Antibody design against a Planctomycetota CARDB domain-containing protein

The target is a CARDB domain-containing protein from a Planctomycetota bacterium, and the sequence may cover just one domain. The binder is an antibody Fv, numbered sequentially along each chain.

Target: MYNQAASRQSVTNGTNQFSPAMPMSGANTVRASVTVYNLGGATSLTVTFQSSNDLQNWMSETADTGFVVGTAFTAARTISNAYVRLMYTVVGTGTLVCAADVYSSQQ

Starting Fv: VH: QVQLVQSGAEVKKPGASVKVSCKASGYTFTSHFMVWVRQAPGQGLEWMGDLMPKYNFTFYSENFKGRVTMTRDTSTSTVYMELSSLRSEDTAVYYCARNNMRRIAFDHWGQGTLVTVSS VL: DIQMTQSPSSLSASVGDRVTITCQASQDIDNVLSWYQQKPGKAPKLLIYYADKLEDGVPSRFSGSGSGQDYTLTISSLQPEDFATYYCLQAIERPHTFGQGTKLEIK

Folding the sequences together gives this model.
Amino acid sequence: MYNQAASRQSVTNGTNQFSPAMPMSGANTVRASVTVYNLGGATSLTVTFQSSNDLQNWMSETADTGFVVGTAFTAARTISNAYVRLMYTVVGTGTLVCAADVYSSQQ
Amino acid sequence: QVQLVQSGAEVKKPGASVKVSCKASGYTFTSHFMVWVRQAPGQGLEWMGDLMPKYNFTFYSENFKGRVTMTRDTSTSTVYMELSSLRSEDTAVYYCARNNMRRIAFDHWGQGTLVTVSS
Amino acid sequence: DIQMTQSPSSLSASVGDRVTITCQASQDIDNVLSWYQQKPGKAPKLLIYYADKLEDGVPSRFSGSGSGQDYTLTISSLQPEDFATYYCLQAIERPHTFGQGTKLEIK
Repeated sequence: MYNQAASRQSVTNGTNQFSPAMPMSGANTVRASVTVYNLGGATSLTVTFQSSNDLQNWMSETADTGFVVGTAFTAARTISNAYVRLMYTVVGTGTLVCAADVYSSQQ
Repeated sequence: QVQLVQSGAEVKKPGASVKVSCKASGYTFTSHFMVWVRQAPGQGLEWMGDLMPKYNFTFYSENFKGRVTMTRDTSTSTVYMELSSLRSEDTAVYYCARNNMRRIAFDHWGQGTLVTVSS
Repeated sequence: DIQMTQSPSSLSASVGDRVTITCQASQDIDNVLSWYQQKPGKAPKLLIYYADKLEDGVPSRFSGSGSGQDYTLTISSLQPEDFATYYCLQAIERPHTFGQGTKLEIK
């Protein structure tokens, strides 16, 4: 199992924002723990795994919705591409602060 | 009524290993991180690592250079911390604590386990 | 790594006094700061989380404040049972780090 931290980040409604890209390094499965430290007026955070082979073109997995203050987990997602990132989408209006830890493994 | 009950004091020689247990009750064992913190005599608190029992996710402090291993048994709601290649400076009280995933704080602590490393 | 610096290292005060203890982080921790009380021979006890939220069962004379890098624990009217060592903790990122502690002695 391989653990990668996605740095703490402020995210605002209206535009999707992203974590840095992380290599899969031969793994094929990811799950994230997502921490929201404050909602900044927003309703919730939606977190979507995205994957890529070229760091330019990204495909999305099924989104995980309903993240509020505290820590919760995404579903496990199967990834065949070489890189992943998280896309953050704010539900409602505001600026929230979040972070994630990405856990990869070979299933 | 959340309780964390740790195993008893240990006396070890340098180079040995110690395995401390922490049995949880009064909450859903798999819903929060379990943390290990140590306190050398007369010193402050030092985070050693944590484990998420649901998925067996672990994080370790680099200060232990791979000498620490954390495991769990979900059938007994117990977390274990094993520290290998013991040195005299590892003499400390070792605490388990629950990191509450909503508060993001260590809201309940075990009673502590004194580990003494002496020749 | 985030360093947490507490001030003062120790202090003496009389019953009924207002006491403040400060904690400074080496970088912004977005209010993900908690305060703990530890009496001799005992495990730490959580007092305050998210900088200013009072843990259930903690007397209302304890309060927390601050933001960014600078945080304060206040005891509004010191009681004899408040003799202890106090620690702050940042749990926003790993390694989670404590302040060095503040020993409070009752005159």

The site spans target strand residues N3, R31, T35, V36, Y37, N38, T71, F73, V97, D101 and Y103, and loop residues M1, R8, V69 and G70. All structures and binding effects here come from computation, not experiment. Each round modifies the template, meaning the best design so far.

Round 1 makes light-chain D28F+D30K+I92K. D28 in CDR-L1 hydrogen-bonds to target R8 through the backbone, D30 forms a salt bridge with R8 and touches V97, and I92 in CDR-L3 contacts R8 and Y37. Predicted affinity falls sharply, and no reliable pose emerges. Losing two acids and adding two lysines near an arginine probably creates repulsion.

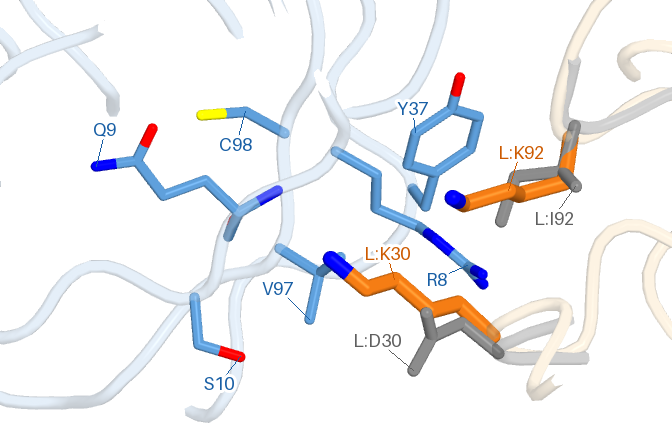
Light-chain I92K and D30K, overlaid on the template pose near target R8, Y37 and V97, with old side chains gray, new ones orange and target residues blue. The close-ups each come from a single predicted structure, whose polar contacts are dashed; only those that persist from model to model count as bonds in the text.

Round 2 combines heavy-chain F33W+F57D with light-chain V32L. F33 rests on target F73, F57 in CDR-H2 on R31, F73 and Y103, and V32 on Y37. The variant underperforms badly in silico, and its placement is uncertain. Aspartate could pair with R31, but probably cannot replace a ring against two aromatics.

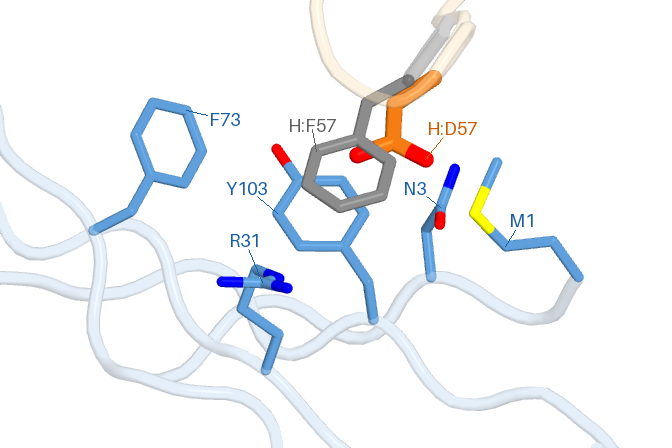
Heavy-chain F57D, overlaid on the template pose near target R31, F73 and Y103.

Round 3 tries heavy-chain F57L+T58R with light-chain I92L. F57 covers the target's R31/F73/Y103 patch, while T58 and I92 make backbone hydrogen bonds with target N3 and Y37, respectively. A large fall in predicted affinity follows, without a dependable pose. Leucine is hydrophobic but lacks a flat face, which may matter at 57.

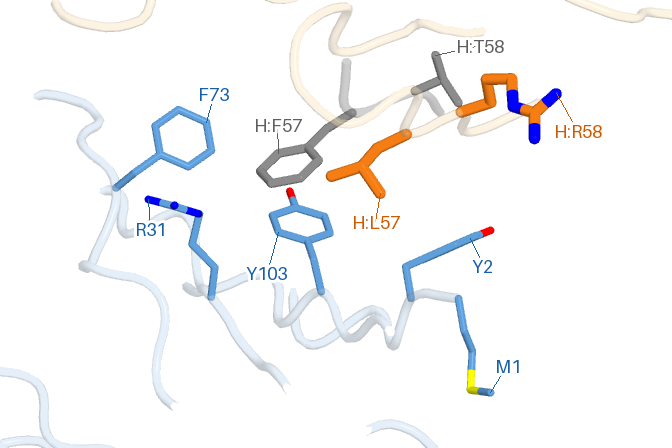
Heavy-chain F57L and T58R near target M1, R31, F73 and Y103.

Round 4 pairs heavy-chain F57I+M101N with light-chain I92T. Besides the F57 patch and I92's contacts with target R8 and Y37, this involves CDR-H3, where M101 lies against target T71 and F73 and bonds backbone to backbone with T71. The design strongly underperforms in silico and cannot be placed confidently. All three side chains shrink or become polar, plausibly weakening packing.

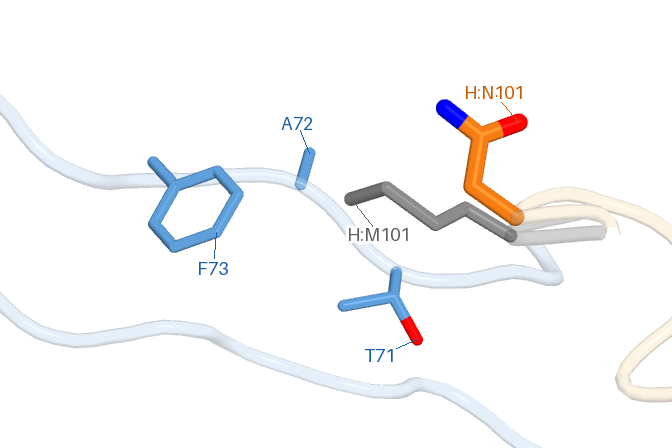
Heavy-chain M101N, overlaid on the template pose near target T71 and F73.

Round 5 introduces heavy-chain F57N+F59R and light-chain I92D. F59 touches target N3, D101 and Y103, sharing the last with F57, while I92 meets R8 and Y37. Predicted affinity falls steeply, leaving no trustworthy pose. The new charges could complement D101 and R8, but apparently do not make up for three lost hydrophobic side chains.

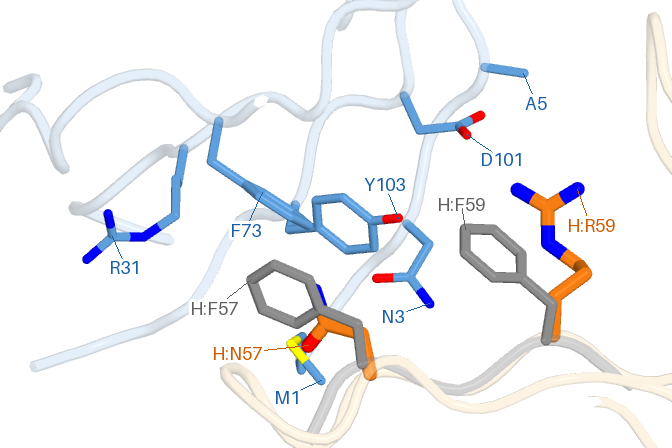
Heavy-chain F57N and F59R, overlaid on the template pose near target R31, F73, D101 and Y103.

Round 6 makes heavy-chain F57Y with light-chain I29L+I92V. F57 sits on the target's R31/F73/Y103 patch, I29 grazes R8, and I92 contacts R8 and Y37. Predicted affinity rises, and this design becomes the template.

Y57 keeps the ring's contacts, reaches target M1 and hydrogen-bonds to R31. L29 grazes Y37, V92 packs only against Y37, and light-chain D28 gains a salt bridge with R8. Heavy-chain I104 moves from Y37 to G70, while heavy-chain T58 loses its bond to N3 and F59 its contact with D101. Keeping the ring while adding a bond may help, though no replacement is tested alone.

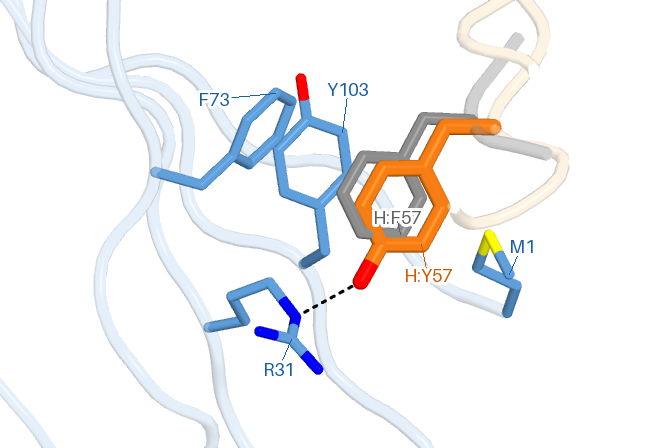
Heavy-chain F57Y with target M1, R31, F73 and Y103.

Round 7 combines heavy-chain Y55D+Y57N with light-chain V32I. Both tyrosines hydrogen-bond to target R31 and lie against R31 and F73, and V32 touches Y37. The variant underperforms by a wide margin in silico, with no credible pose. Small polar groups probably cannot reproduce the two rings' packing.

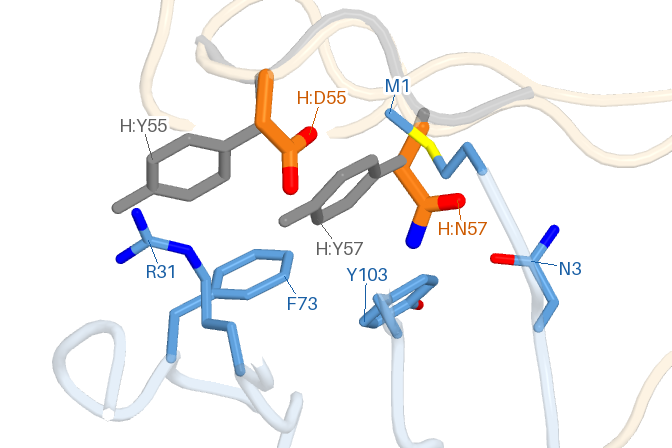
Heavy-chain Y57N and Y55D, overlaid on the template pose near target R31, F73 and Y103.

Round 8 tries heavy-chain T58K+M101L with light-chain D28N. T58 only brushes target N3, M101 contacts T71 and F73, and D28 pairs with R8. Predicted affinity falls a long way. The pose shifts, and K58 finds no stable partner. L101 keeps its backbone bond to T71 but loses F73, and N28 has only a backbone bond to R8. Methionine's reach and aspartate's charge may both be missed.

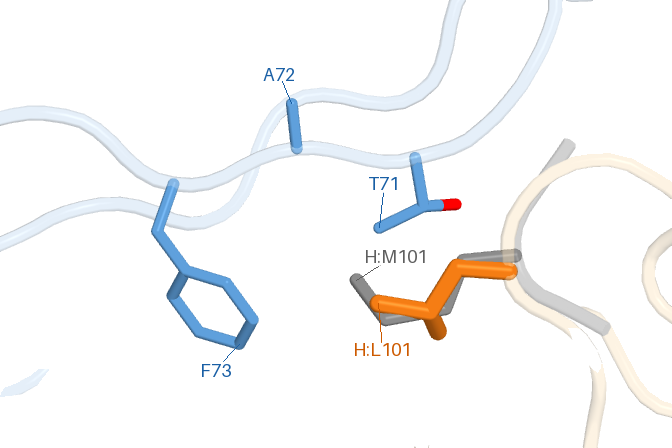
Heavy-chain M101L with target T71 and F73.

Round 9 makes heavy-chain N56V+Y57F+I104F. N56 grazes target M1, Y57 covers M1, R31, F73 and Y103 and bonds to R31, and I104 in CDR-H3 packs only against G70. This design outperforms the template in silico and replaces it.

F104 spreads across target T35, Y37, V69 and G70. F57 keeps the packing without the hydroxyl's bond, which therefore seems dispensable, and V56 makes no lasting contact. Heavy-chain T58 and F59 recover their links to N3 and D101, while heavy-chain F33 leaves F73 and light-chain D28 trades its salt bridge for a backbone bond. The broader reach of F104 is the likeliest benefit, but it is not isolated.

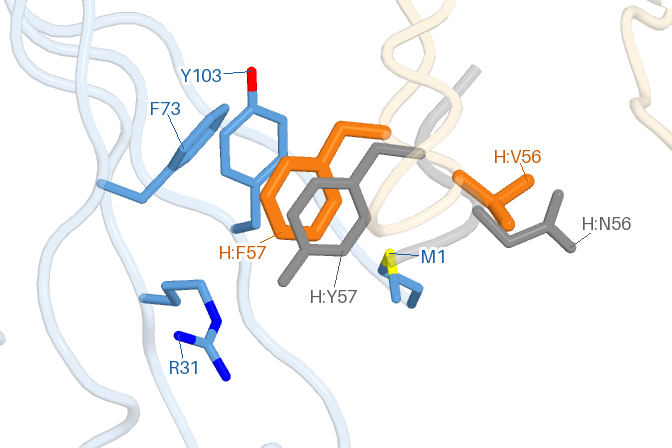
Heavy-chain Y57F and N56V near target M1, R31, F73 and Y103.

Round 10 joins heavy-chain Y55L to light-chain Y50F+E93R. Y55 engages target R31 and F73, Y50 in CDR-L2 hydrogen-bonds to the Y37 backbone, and E93 forms a salt bridge with R8. Predicted affinity falls heavily, and the pose is unresolved. Removing two hydroxyls and reversing a charge beside R8 could each contribute.

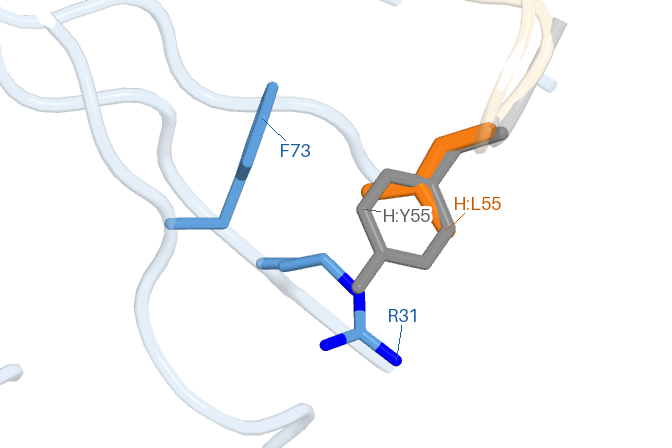
Heavy-chain Y55L, overlaid on the template pose near target R31 and F73.

Round 11 makes heavy-chain F57V+M101L with light-chain D30F. F57 and M101 both touch target F73, and D30 contacts R8 and V97. In silico the design underperforms severely, with no convincing pose. Poorer coverage of F73 and a missing salt bridge are plausible causes.

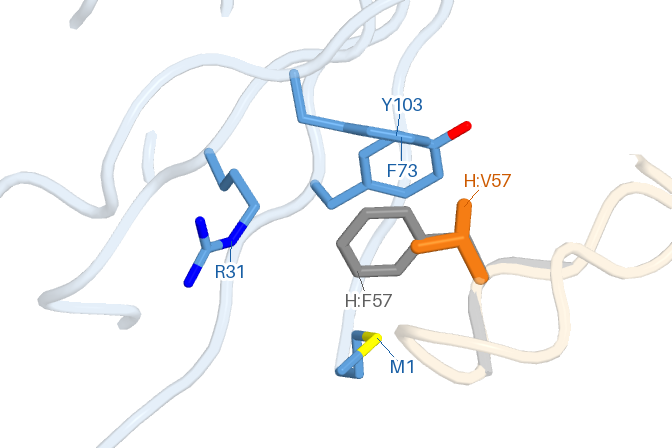
Heavy-chain F57V, overlaid on the template pose near target M1, R31, F73 and Y103.

Round 12 tries heavy-chain F33M+M52D with light-chain Y50F. F33 brushes target Y103, M52 packs against F73, and Y50 bonds to the Y37 backbone. The fall in predicted affinity is large, and placement is unreliable. Aspartate likely suits F73's nonpolar face poorly, and F50 has no hydroxyl to bond with.

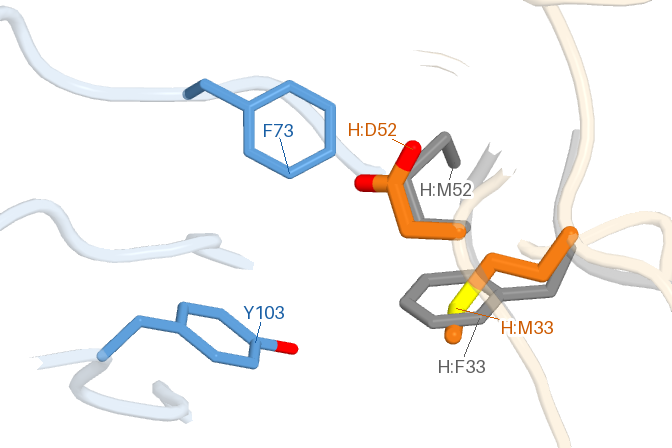
Heavy-chain M52D and F33M, overlaid on the template pose near target F73 and Y103.

Round 13 combines heavy-chain F57V+F104N with light-chain D30F. F57 spans target M1, R31, F73 and Y103, F104 spans T35, Y37, V69 and G70, and D30 pairs with R8. The variant greatly underperforms in silico. V57 retains only Y103, and N104 exchanges its packing for a hydrogen bond to T71. F30 touches R8, Y37 and V97 but cannot form a salt bridge. The new contacts apparently fail to repay these losses.

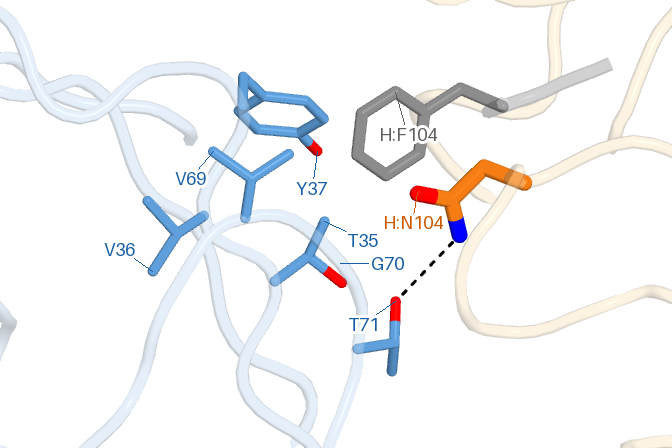
Heavy-chain F104N with target T35, Y37, V69, G70 and T71.

Round 14 introduces heavy-chain Y55R+F57I+F104Y. Y55 and F57 share target R31 and F73, and F104 occupies the patch beside Y37. Predicted affinity falls sharply, and no pose is well supported. R55 may repel R31, and I57 lacks a ring, so the result says little about tyrosine at 104.

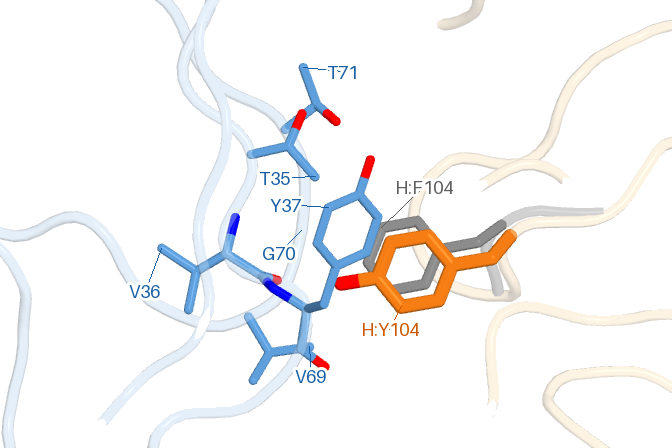
Heavy-chain F104Y, overlaid on the template pose near target T35, Y37, V69 and G70.

Round 15 makes heavy-chain T58A+F59S with light-chain E93L. T58 has a backbone bond with target N3, F59 rests on D101 and Y103, and E93 pairs with R8. The design underperforms markedly in silico and has no reliable placement. The lost ring and charge are likelier causes than T58A, since a backbone bond need not depend on the side chain.

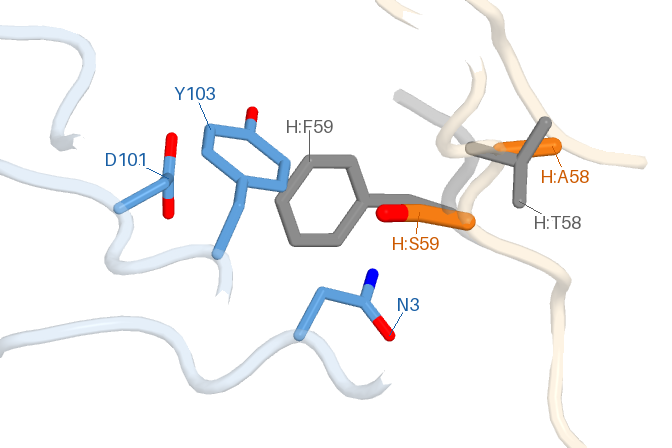
Heavy-chain F59S and T58A, overlaid on the template pose near target N3, D101 and Y103.

Round 16 tries heavy-chain Y55F+V56I+F59Y. Y55 bonds to target R31 and packs against R31 and F73, V56 has no stable partner, and F59 touches D101 and Y103. Predicted affinity falls substantially. F55 keeps its packing but loses the bond, I56 stays unengaged, and Y59 hydrogen-bonds to D101 and Y103 but stops packing against Y103. The pose shifts, and contacts with M1, N3 and R8 are lost, suggesting that hydroxyl placement matters even when both rings remain.

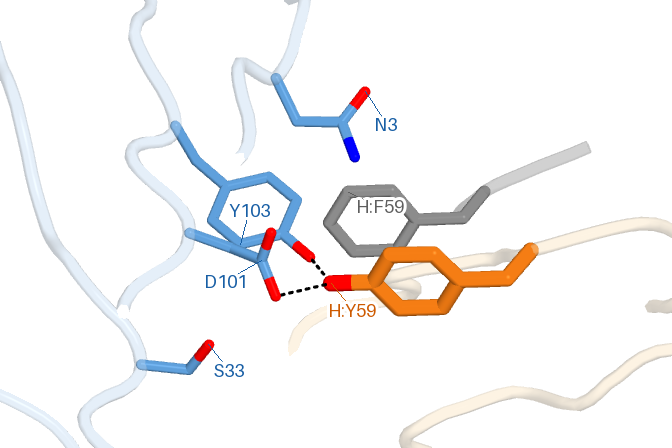
Heavy-chain F59Y with target N3, D101 and Y103.

The best design is the one from round 9, carrying heavy-chain N56V+I104F and light-chain I29L+I92V, with heavy-chain 57 back to phenylalanine. It far outperforms the starting Fv in silico, though confidence in its predicted interface is only moderate.

Best Fv: VH: QVQLVQSGAEVKKPGASVKVSCKASGYTFTSHFMVWVRQAPGQGLEWMGDLMPKYVFTFYSENFKGRVTMTRDTSTSTVYMELSSLRSEDTAVYYCARNNMRRFAFDHWGQGTLVTVSS VL: DIQMTQSPSSLSASVGDRVTITCQASQDLDNVLSWYQQKPGKAPKLLIYYADKLEDGVPSRFSGSGSGQDYTLTISSLQPEDFATYYCLQAVERPHTFGQGTKLEIK

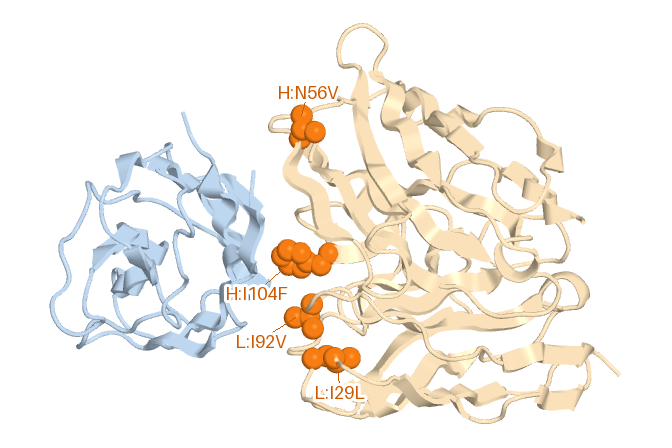
The whole complex, with the target pale blue, the binder pale orange and side chains that differ from the start as orange spheres.

Because replacements always come in groups, preferences at single positions are inferences. On the heavy chain, the predictions favor aromatics around target R31, F73 and Y103: tyrosine at 55, phenylalanine or tyrosine at 57, and phenylalanine at 59. They also favor methionines at 52 and 101 against F73, with the backbone of 101 bonded to T71, and phenylalanine at 104 across T35, Y37, V69 and G70.

On the light chain, the predictions favor acids at 28, 30 and 93 near target R8, small hydrophobic side chains at 32 and 92 against Y37, and Y50's bond to the Y37 backbone. Light-chain R94 pairs with target D101 and is never varied. The changes to avoid are non-aromatic residues at heavy-chain 55, 57 and 59, polar groups in place of hydrophobic packing, and positive charges facing R8 or R31.